# Fitting a helical minibinder to a YopX domain

The starting design is an 85-residue minibinder that lays its second and third helices against a bacterial YopX protein domain-containing protein.

Target: MELRKVFACGVSWGDGKPSYFEEFKKHNSAILGSYSRRIEYFRDLQVGDLIAAKEGFKIIAIGEAASVSEEYCTWKDLIDEEKANYYGVSLEDEVDIIEVNRWIELEEPIIYENRGTGLIKKDEVREKCNEVFGRN

Starting design: MEEFRKEYKKLSNEELMELAAEIRQYKAQLNREFYAKLAAIKANVGSPGEAEAMEKAAKEEHRKVMKPLRELVNLALDIDQERQQ

Modelled complex:
């Protein structure tokens, strides 16, 4: 049985800041700050790996990577100044972007007790994420 | 983008996904060229201030090229989704 790698990608720029998951959906992408401590794991993802959109301890959507990371994009490529102010980011903040073909939003979130962005270590959580897209 | 949407709507879902894949392949090539350009700047520009300025300019140029290509991929995906009701 081959479970796909799953990367939990946080959907806010910091603790207490508004979610930008709407931008993941609008741009059919996962978005991660280019200076994240976990950026090298994000840059190692390959087409077919899974990305879990994570809000706090809750995985709220699953996507399948359709590209490798595009490095050193910026928020100004995705949003305007009004949205940047709302999300608490600078338009000049650099982000990496991985494209997905779609986000499958979960009616019941998958609980993953780690707060941070990064590879999902727990096999049972990885298995639940994989089941969203099926094993094929 | 409005002009591209009209043309994309003439395509089948299969043709749209094939177009998205072709655009992604082109983007991957542009990415490789971009990284080679950054490496060349670091290797050949002796002034740290000049190298930093050149790297910033290269990143801005790359983003300007990649953004519309990403939007064209998104457009194909959006139309495919609309057709699935």
């Amino acid at each position: 049985m081959e479970l796909r790698k799953v990367f939990a990608c946080g959907v806010s720029w910091g603790d207490g800041k508004p979610s930008y998951f709407e931008e993941f959906k609008k741009h059919n992408s996962a978005i991660l700050g280019s200076y994240s401590r976990r950026i090298e794991y994000f840059r190692d993802l390959q087409v077919g790996d899974l990305i879990a959109a994570k809000e706090g301890f809750k995985i709220i959507a699953i996507g399948e990577a359709a590209s490798v990371s595009e490095e050193y994009c910026t928020w100004k490529d995705l949003i305007d100044e009004e949205k940047a102010n709302y999300y608490g980011v600078s338009l000049e903040d650099e982000v990496d972007i991985i494209e997905v073909n779609r986000w499958i939003e979960l009616e019941e979130p998958i609980i993953y007790e780690n707060r941070g962005t990064g590879l999902i270590k727990k096999d049972e959580v990885r298995e639940k994420c994989n089941e969203v897209f099926g094993r094929n | 983008m409005e002009e591209f949407r009209k043309e994309y709507k003439k395509l089948s879902n299969e043709e749209l996904m094939e177009l998205a894949a072709e655009i992604r392949q082109y983007k991957a090539q542009l990415n490789r060229e971009f990284y080679a350009k950054l490496a060349a700047i670091k290797a050949n520009v002796g002034s740290p201030g000049e190298a930093e300025a050149m790297e910033k300019a290269a990143k801005e140029e790359h983003r300007k090229v990649m953004k519309p290509l990403r939007e064209l991929v998104n457009l194909a995906l959006d139309i495919d989704q609309e057709r699935q009701q």

The binder's R24, K27, R63 and R70 form salt bridges with an acidic patch comprising target E70, D77 and E99, while the end of helix 3 meets target H27, N28 and N101. All structures and outcomes here are computed, and none has been tested experimentally.

Mutations always belong to the binder. Each mutant is built from and compared with the current lead, initially the starting design.

## Helix 3 and the edges of the site

Is F4Y+K37E+D78N something I'd regret ordering? Of the original residues, only D78 has a steady contact, a hydrogen bond to target N28.

No, predicted binding improves, and this becomes the current lead. N78 keeps the bond, Y4 and E37 stay clear, and binder Y35 gains packing against target Y72. Shedding a negative charge near an acidic target may help, though no mutation is isolated.

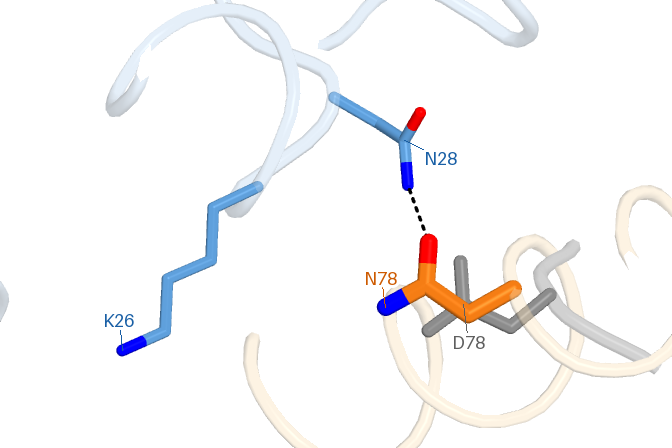
D78N beside target K26 and N28, with the old side chain gray, the new one orange and the target blue. In every panel, a dashed line is a polar contact in that particular model; some don't hold up in repeat predictions, and the text doesn't count them.

Would R24W+N74T+L77K be predicted to bind less well than the current lead? R24 bonds to target E99 and N101, N74 to target N28 and the K26 backbone, and L77 rests against target N28 and N101.

Yes, far less well, by prediction. No reliable pose emerges, so the loss of arginine's salt bridge is only a possible cause.

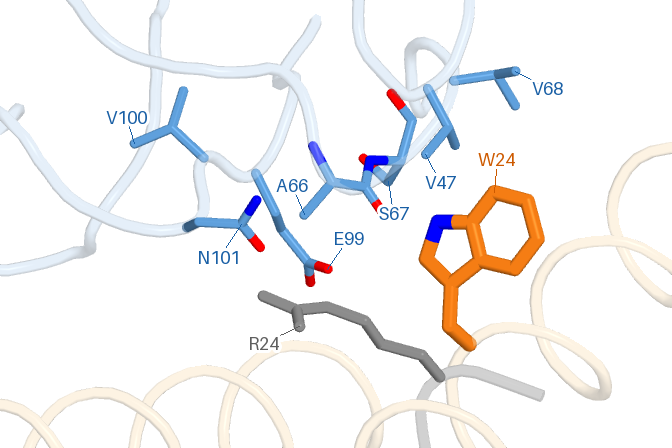
R24W near target A66, E99 and N101.

Is F34V+K59Y+R70D expected to make a better or a worse binder? F34 and K59 touch target Y72, while R70 pairs with target E70 and lies against target I97.

A worse one, as modelled. The pose shifts, V34 loses contact, and Y59 bonds to the backbone of target Y72. D70 sits near target E99, probably replacing attraction with repulsion.

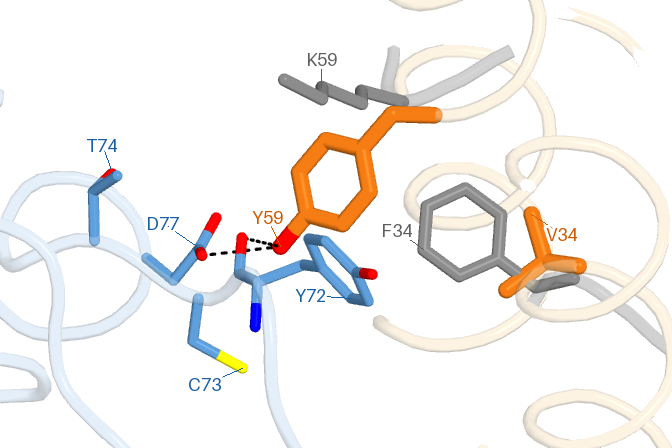
K59Y and F34V near target Y72 and C73, with the old binder laid onto the new pose.

Is complex formation favored or disfavored by K67H+N74Q+L77H? K67 touches target D77, while N74 and L77 flank target N28.

It is strongly disfavored in the prediction. H67 keeps its contact, but Q74 and binder N78 lose their bonds to target N28, and H77 only grazes the surface. This corner seems sensitive to side-chain shape.

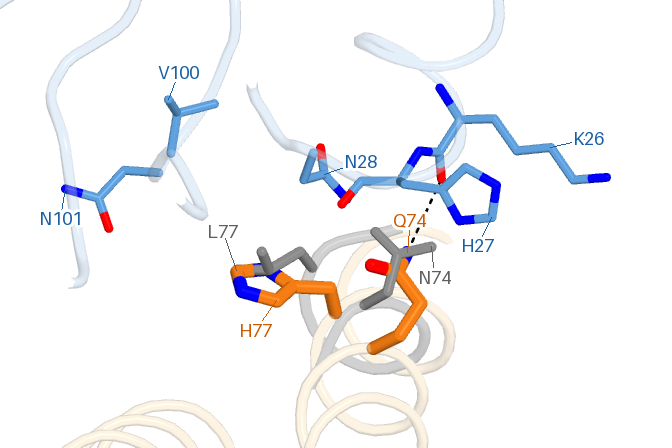
N74Q and L77H beside target H27, N28 and N101.

Would I regret ordering M66Y+R70K+N74E? M66 and R70 both meet target E70, and N74 bonds to target N28.

Probably; predicted binding gets much worse. Y66 bonds to target E70, and K70 to target S29, E99 and the H27 backbone. E74 bonds to target H27 but gives up target K26 and N28, a loss that may outweigh the new bonds.

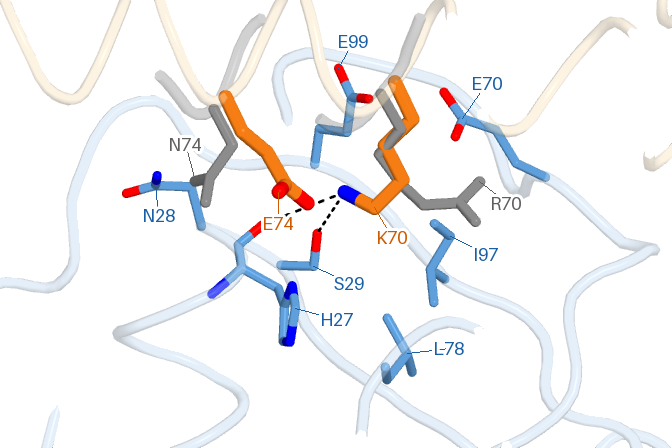
R70K and N74E among target H27, N28, S29 and E99.

## Helix 2 and its neighbors

Would R24K+Y35W+L77V be predicted to bind less well? R24 pairs with target E99, Y35 bonds to target E71, and L77 covers target N28 and N101.

Yes, it is expected to bind far less well, and no dependable pose is found. Each mutation keeps its chemical class, which suggests that reach and shape matter too.

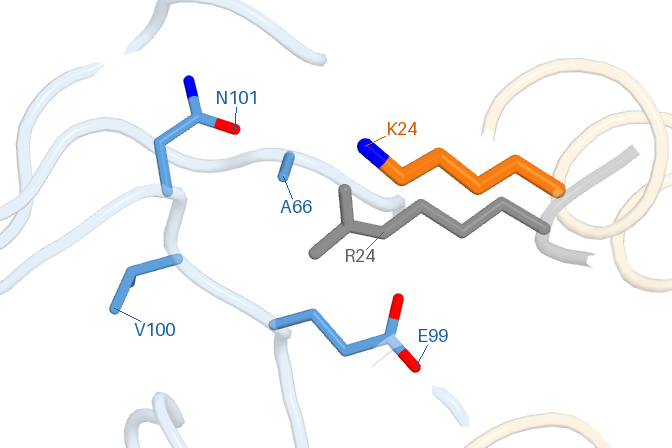
R24K beside target E99 and N101.

Could you assess whether A20V+N31D+D80Y gives a better or a worse binder, as modelled? None of the original residues touches the target steadily.

A better binder is predicted, and it becomes the current lead. The new residues make no steady contact either, although binder N74 moves its backbone partner from target K26 to H27. The contacts do not explain the gain.

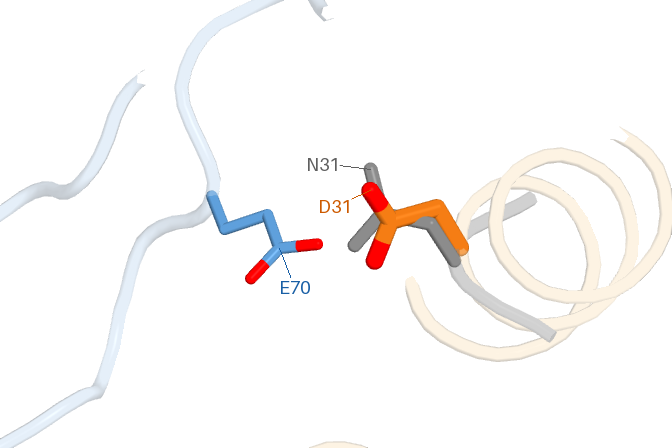
N31D near target E70.

Does R24K+Y35N+K59V favor or disfavor the complex? R24 bonds to target E99 and N101, Y35 bonds to target E71, and both Y35 and K59 touch target Y72.

It strongly disfavors the modelled complex. K24 and V59 keep their partners, but N35 loses contact. Asparagine may be too short to replace tyrosine, though lysine could also be an imperfect substitute for arginine.

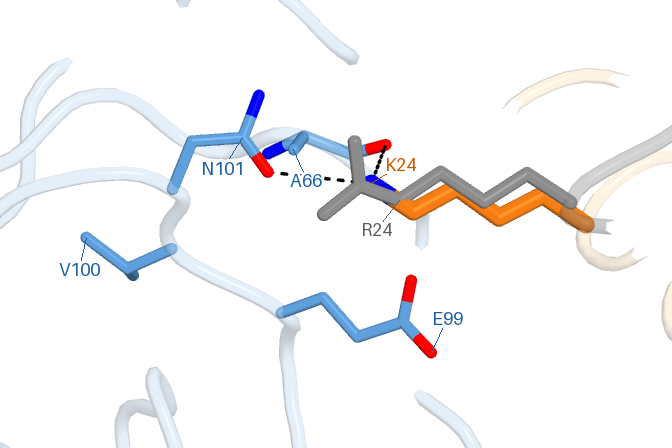
R24K with target A66, E99 and N101.

## Helix 3 across the acidic patch

Is M66N+L77Y an order I'd regret? M66 leans on target E70, and L77 on target N28 and N101.

Probably; computed binding falls sharply. N66 bonds to target E70 and Y77 reaches target R102, but the pose moves, breaking the salt bridges from binder R24 and K27 to target E99 and E70 respectively. Accommodating the larger ring may displace helix 2.

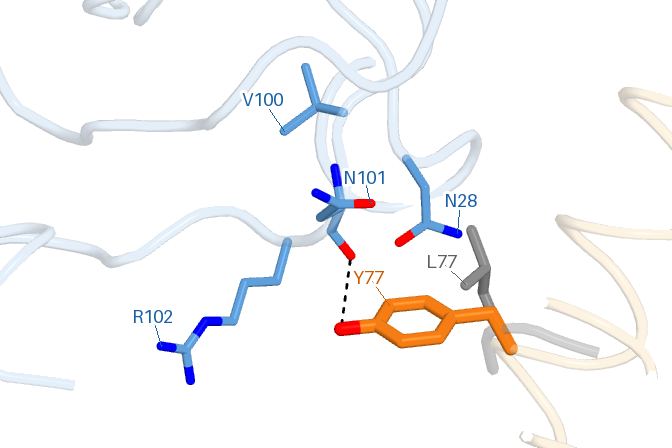
L77Y against target N28, N101 and R102.

Would K67L+R70K be expected to bind less well than the current lead? K67 touches target D77, and R70 contacts target E70 and I97.

No, it is predicted to bind better and becomes the current lead. Both new residues pack against target Y72, and K70 trades the salt bridge for hydrogen bonds to target S29 and the H27 backbone. Leucine plausibly gives the aromatic ring a nonpolar neighbor. The earlier loss involving R70K may therefore reflect its accompanying mutations.

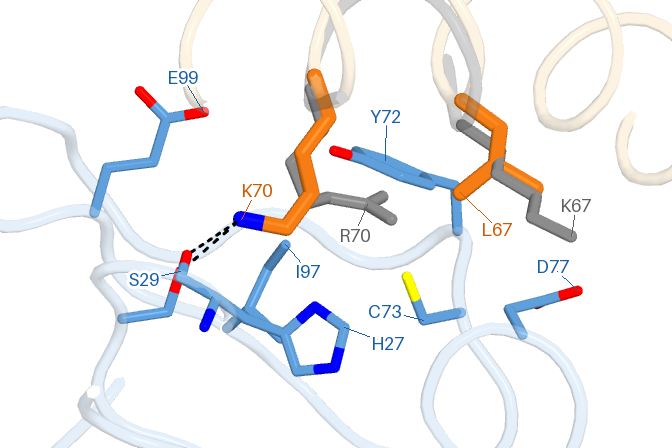
R70K and K67L among target H27, S29, Y72 and D77.

Is R24E+K70R expected to turn this into a better or a worse binder? R24 pairs with target E99, while K70 bonds to target H27 and S29.

A much worse one, by prediction. R70 returns to target E70 at the cost of lysine's hydrogen bonds, and E24 faces target E99, where like charges probably repel.

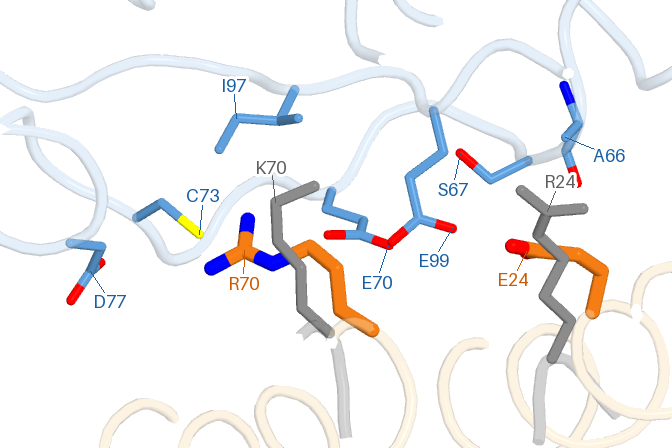
K70R and R24E near target E70, I97 and E99.

Is complex formation favored or disfavored by M66I+L67S+V73A? M66 and L67 lie against target Y72, and V73 brushes target E99.

It is disfavored, as computed. I66 keeps its contact, but S67 and A73 have none, and binder K70 loses its hydrogen bonds. The larger side chains may have helped hold that lysine in place.

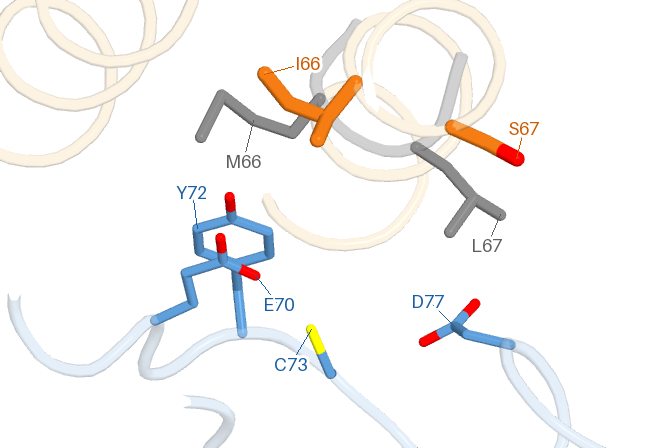
M66I and L67S beside target Y72 and D77.

Would ordering R63H+M66L+N74H be cause for regret? R63 forms a salt bridge with target D77, M66 touches target Y72, and N74 bonds to target N28.

Probably; expected binding is far worse, with no trustworthy pose. Histidine, shorter than arginine and mostly neutral, may fail to sustain the salt bridge, but the three effects cannot be separated.

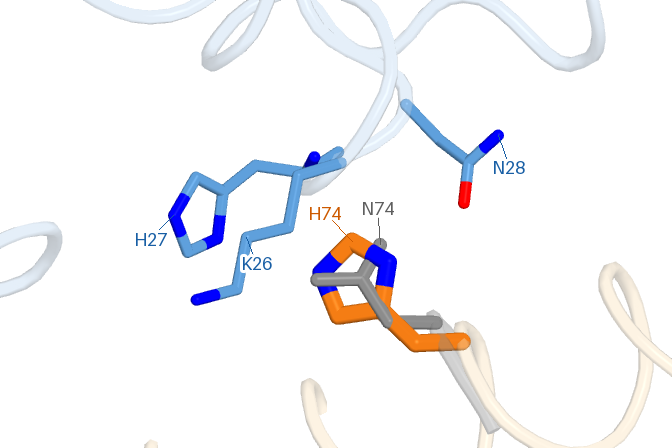
N74H beside target K26, H27 and N28.

Would R63W+M66F+Q81D be expected to bind less well? R63 pairs with target D77, M66 meets target Y72, and Q81 bonds to target N28 and the N101 backbone.

Yes, far less well in the prediction. Both new rings pack against target Y72, but the salt bridge disappears and D81 merely skims target N101. Aromatic packing apparently cannot repay the lost polar bonds.

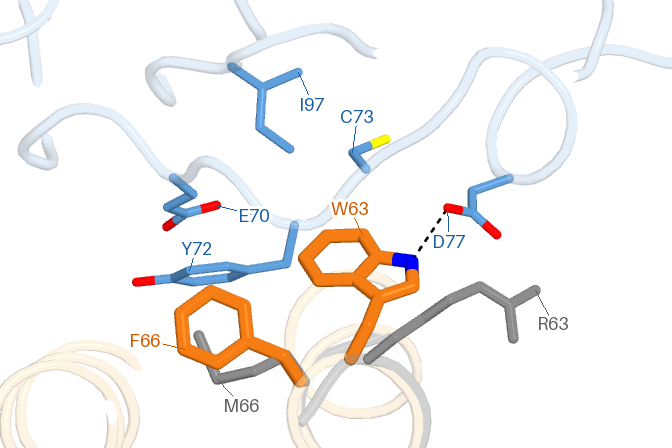
R63W and M66F around target Y72, C73 and D77.

## Helix 3 toward the target's asparagines

Is the modelled binder better or worse with M66F+K70E+N74G? M66 touches target Y72, K70 bonds to target H27 and S29, and N74 to target N28.

It is predicted to be much worse and finds no convincing pose. Glutamate cannot donate lysine's hydrogen bonds, and glycine removes an amide while tending to loosen helices, so both may contribute.

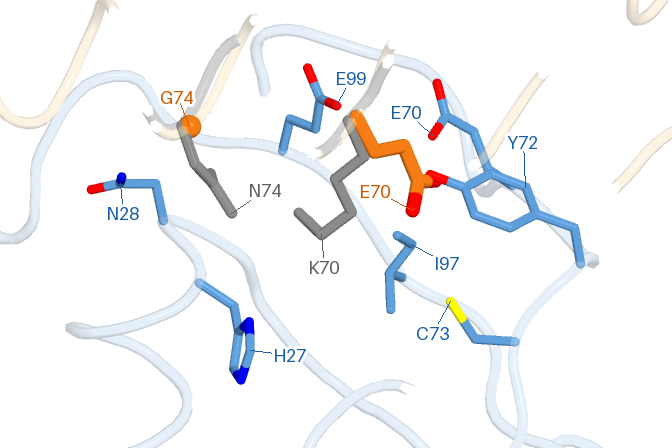
K70E and N74G near target H27, N28 and E99, with the mutant laid onto the earlier design's pose.

Does M17Q+K70R+L77Q favor or disfavor complex formation? M17 grazes target N101, K70 bonds to target H27 and S29, and L77 covers target N28 and N101.

Formation is predicted to be strongly disfavored. Q17 has no steady contact, R70 switches to target E70, and Q77 exchanges packing for a hydrogen bond to target N101. That bond may be worth less than leucine's fit.

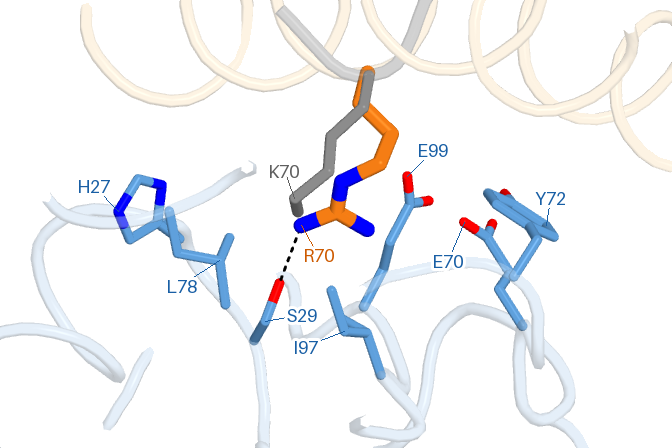
K70R among target S29, E70 and I97.

Is L67Q+L77Q+N78D something I'd regret ordering? L67 rests on target Y72 and D77, L77 on target N28 and N101, and N78 bonds to target N28.

Probably; modelled binding is much worse. Both glutamines bond to the target backbone and D78 keeps its bond, but binder Q67 and K70 no longer pack against target Y72. Again, added hydrogen bonds seem a poor trade for nonpolar packing.

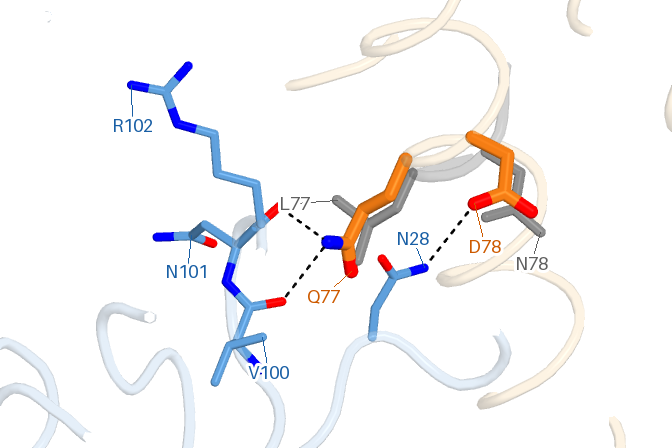
L77Q and N78D beside target N28, V100 and N101.

## The interface as a whole

The best design carries F4Y+K37E+D78N, A20V+N31D+D80Y and K67L+R70K. It is predicted to bind far better than the start, with a confidently modelled interface.

Final design: MEEYRKEYKKLSNEELMELVAEIRQYKAQLDREFYAELAAIKANVGSPGEAEAMEKAAKEEHRKVMLPLKELVNLALNIYQERQQ

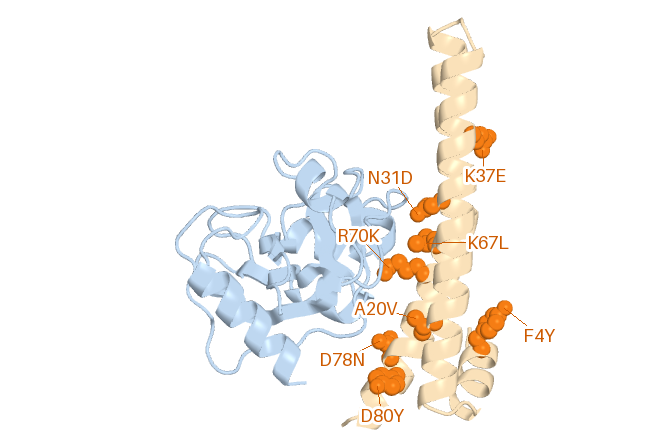
The final complex, with the target pale blue, the binder pale orange and side chains that differ from the start as orange spheres.

The predictions favor positive side chains facing the acidic patch: binder R24 at target E99, binder K27 at target E70 and E99, and binder R63 at target D77. Around target Y72 they favor the binder's nonpolar M66 and L67, alongside a K70 that reaches target S29 and the H27 backbone. Binder Y35 supplies the length to bond to target E71. At target N28 and N101, they favor the binder's neutral amides N74, N78 and Q81 around a well-fitting L77.

Every mutant that replaces binder R24, N74 or L77 is predicted to bind far worse, although mutations always come in groups, so individual roles remain inferences. The predictions argue against acids at binder positions 24, 70 and 74, against aromatic bulk at 66 and 77, and against giving up leucine packing merely to add a hydrogen bond.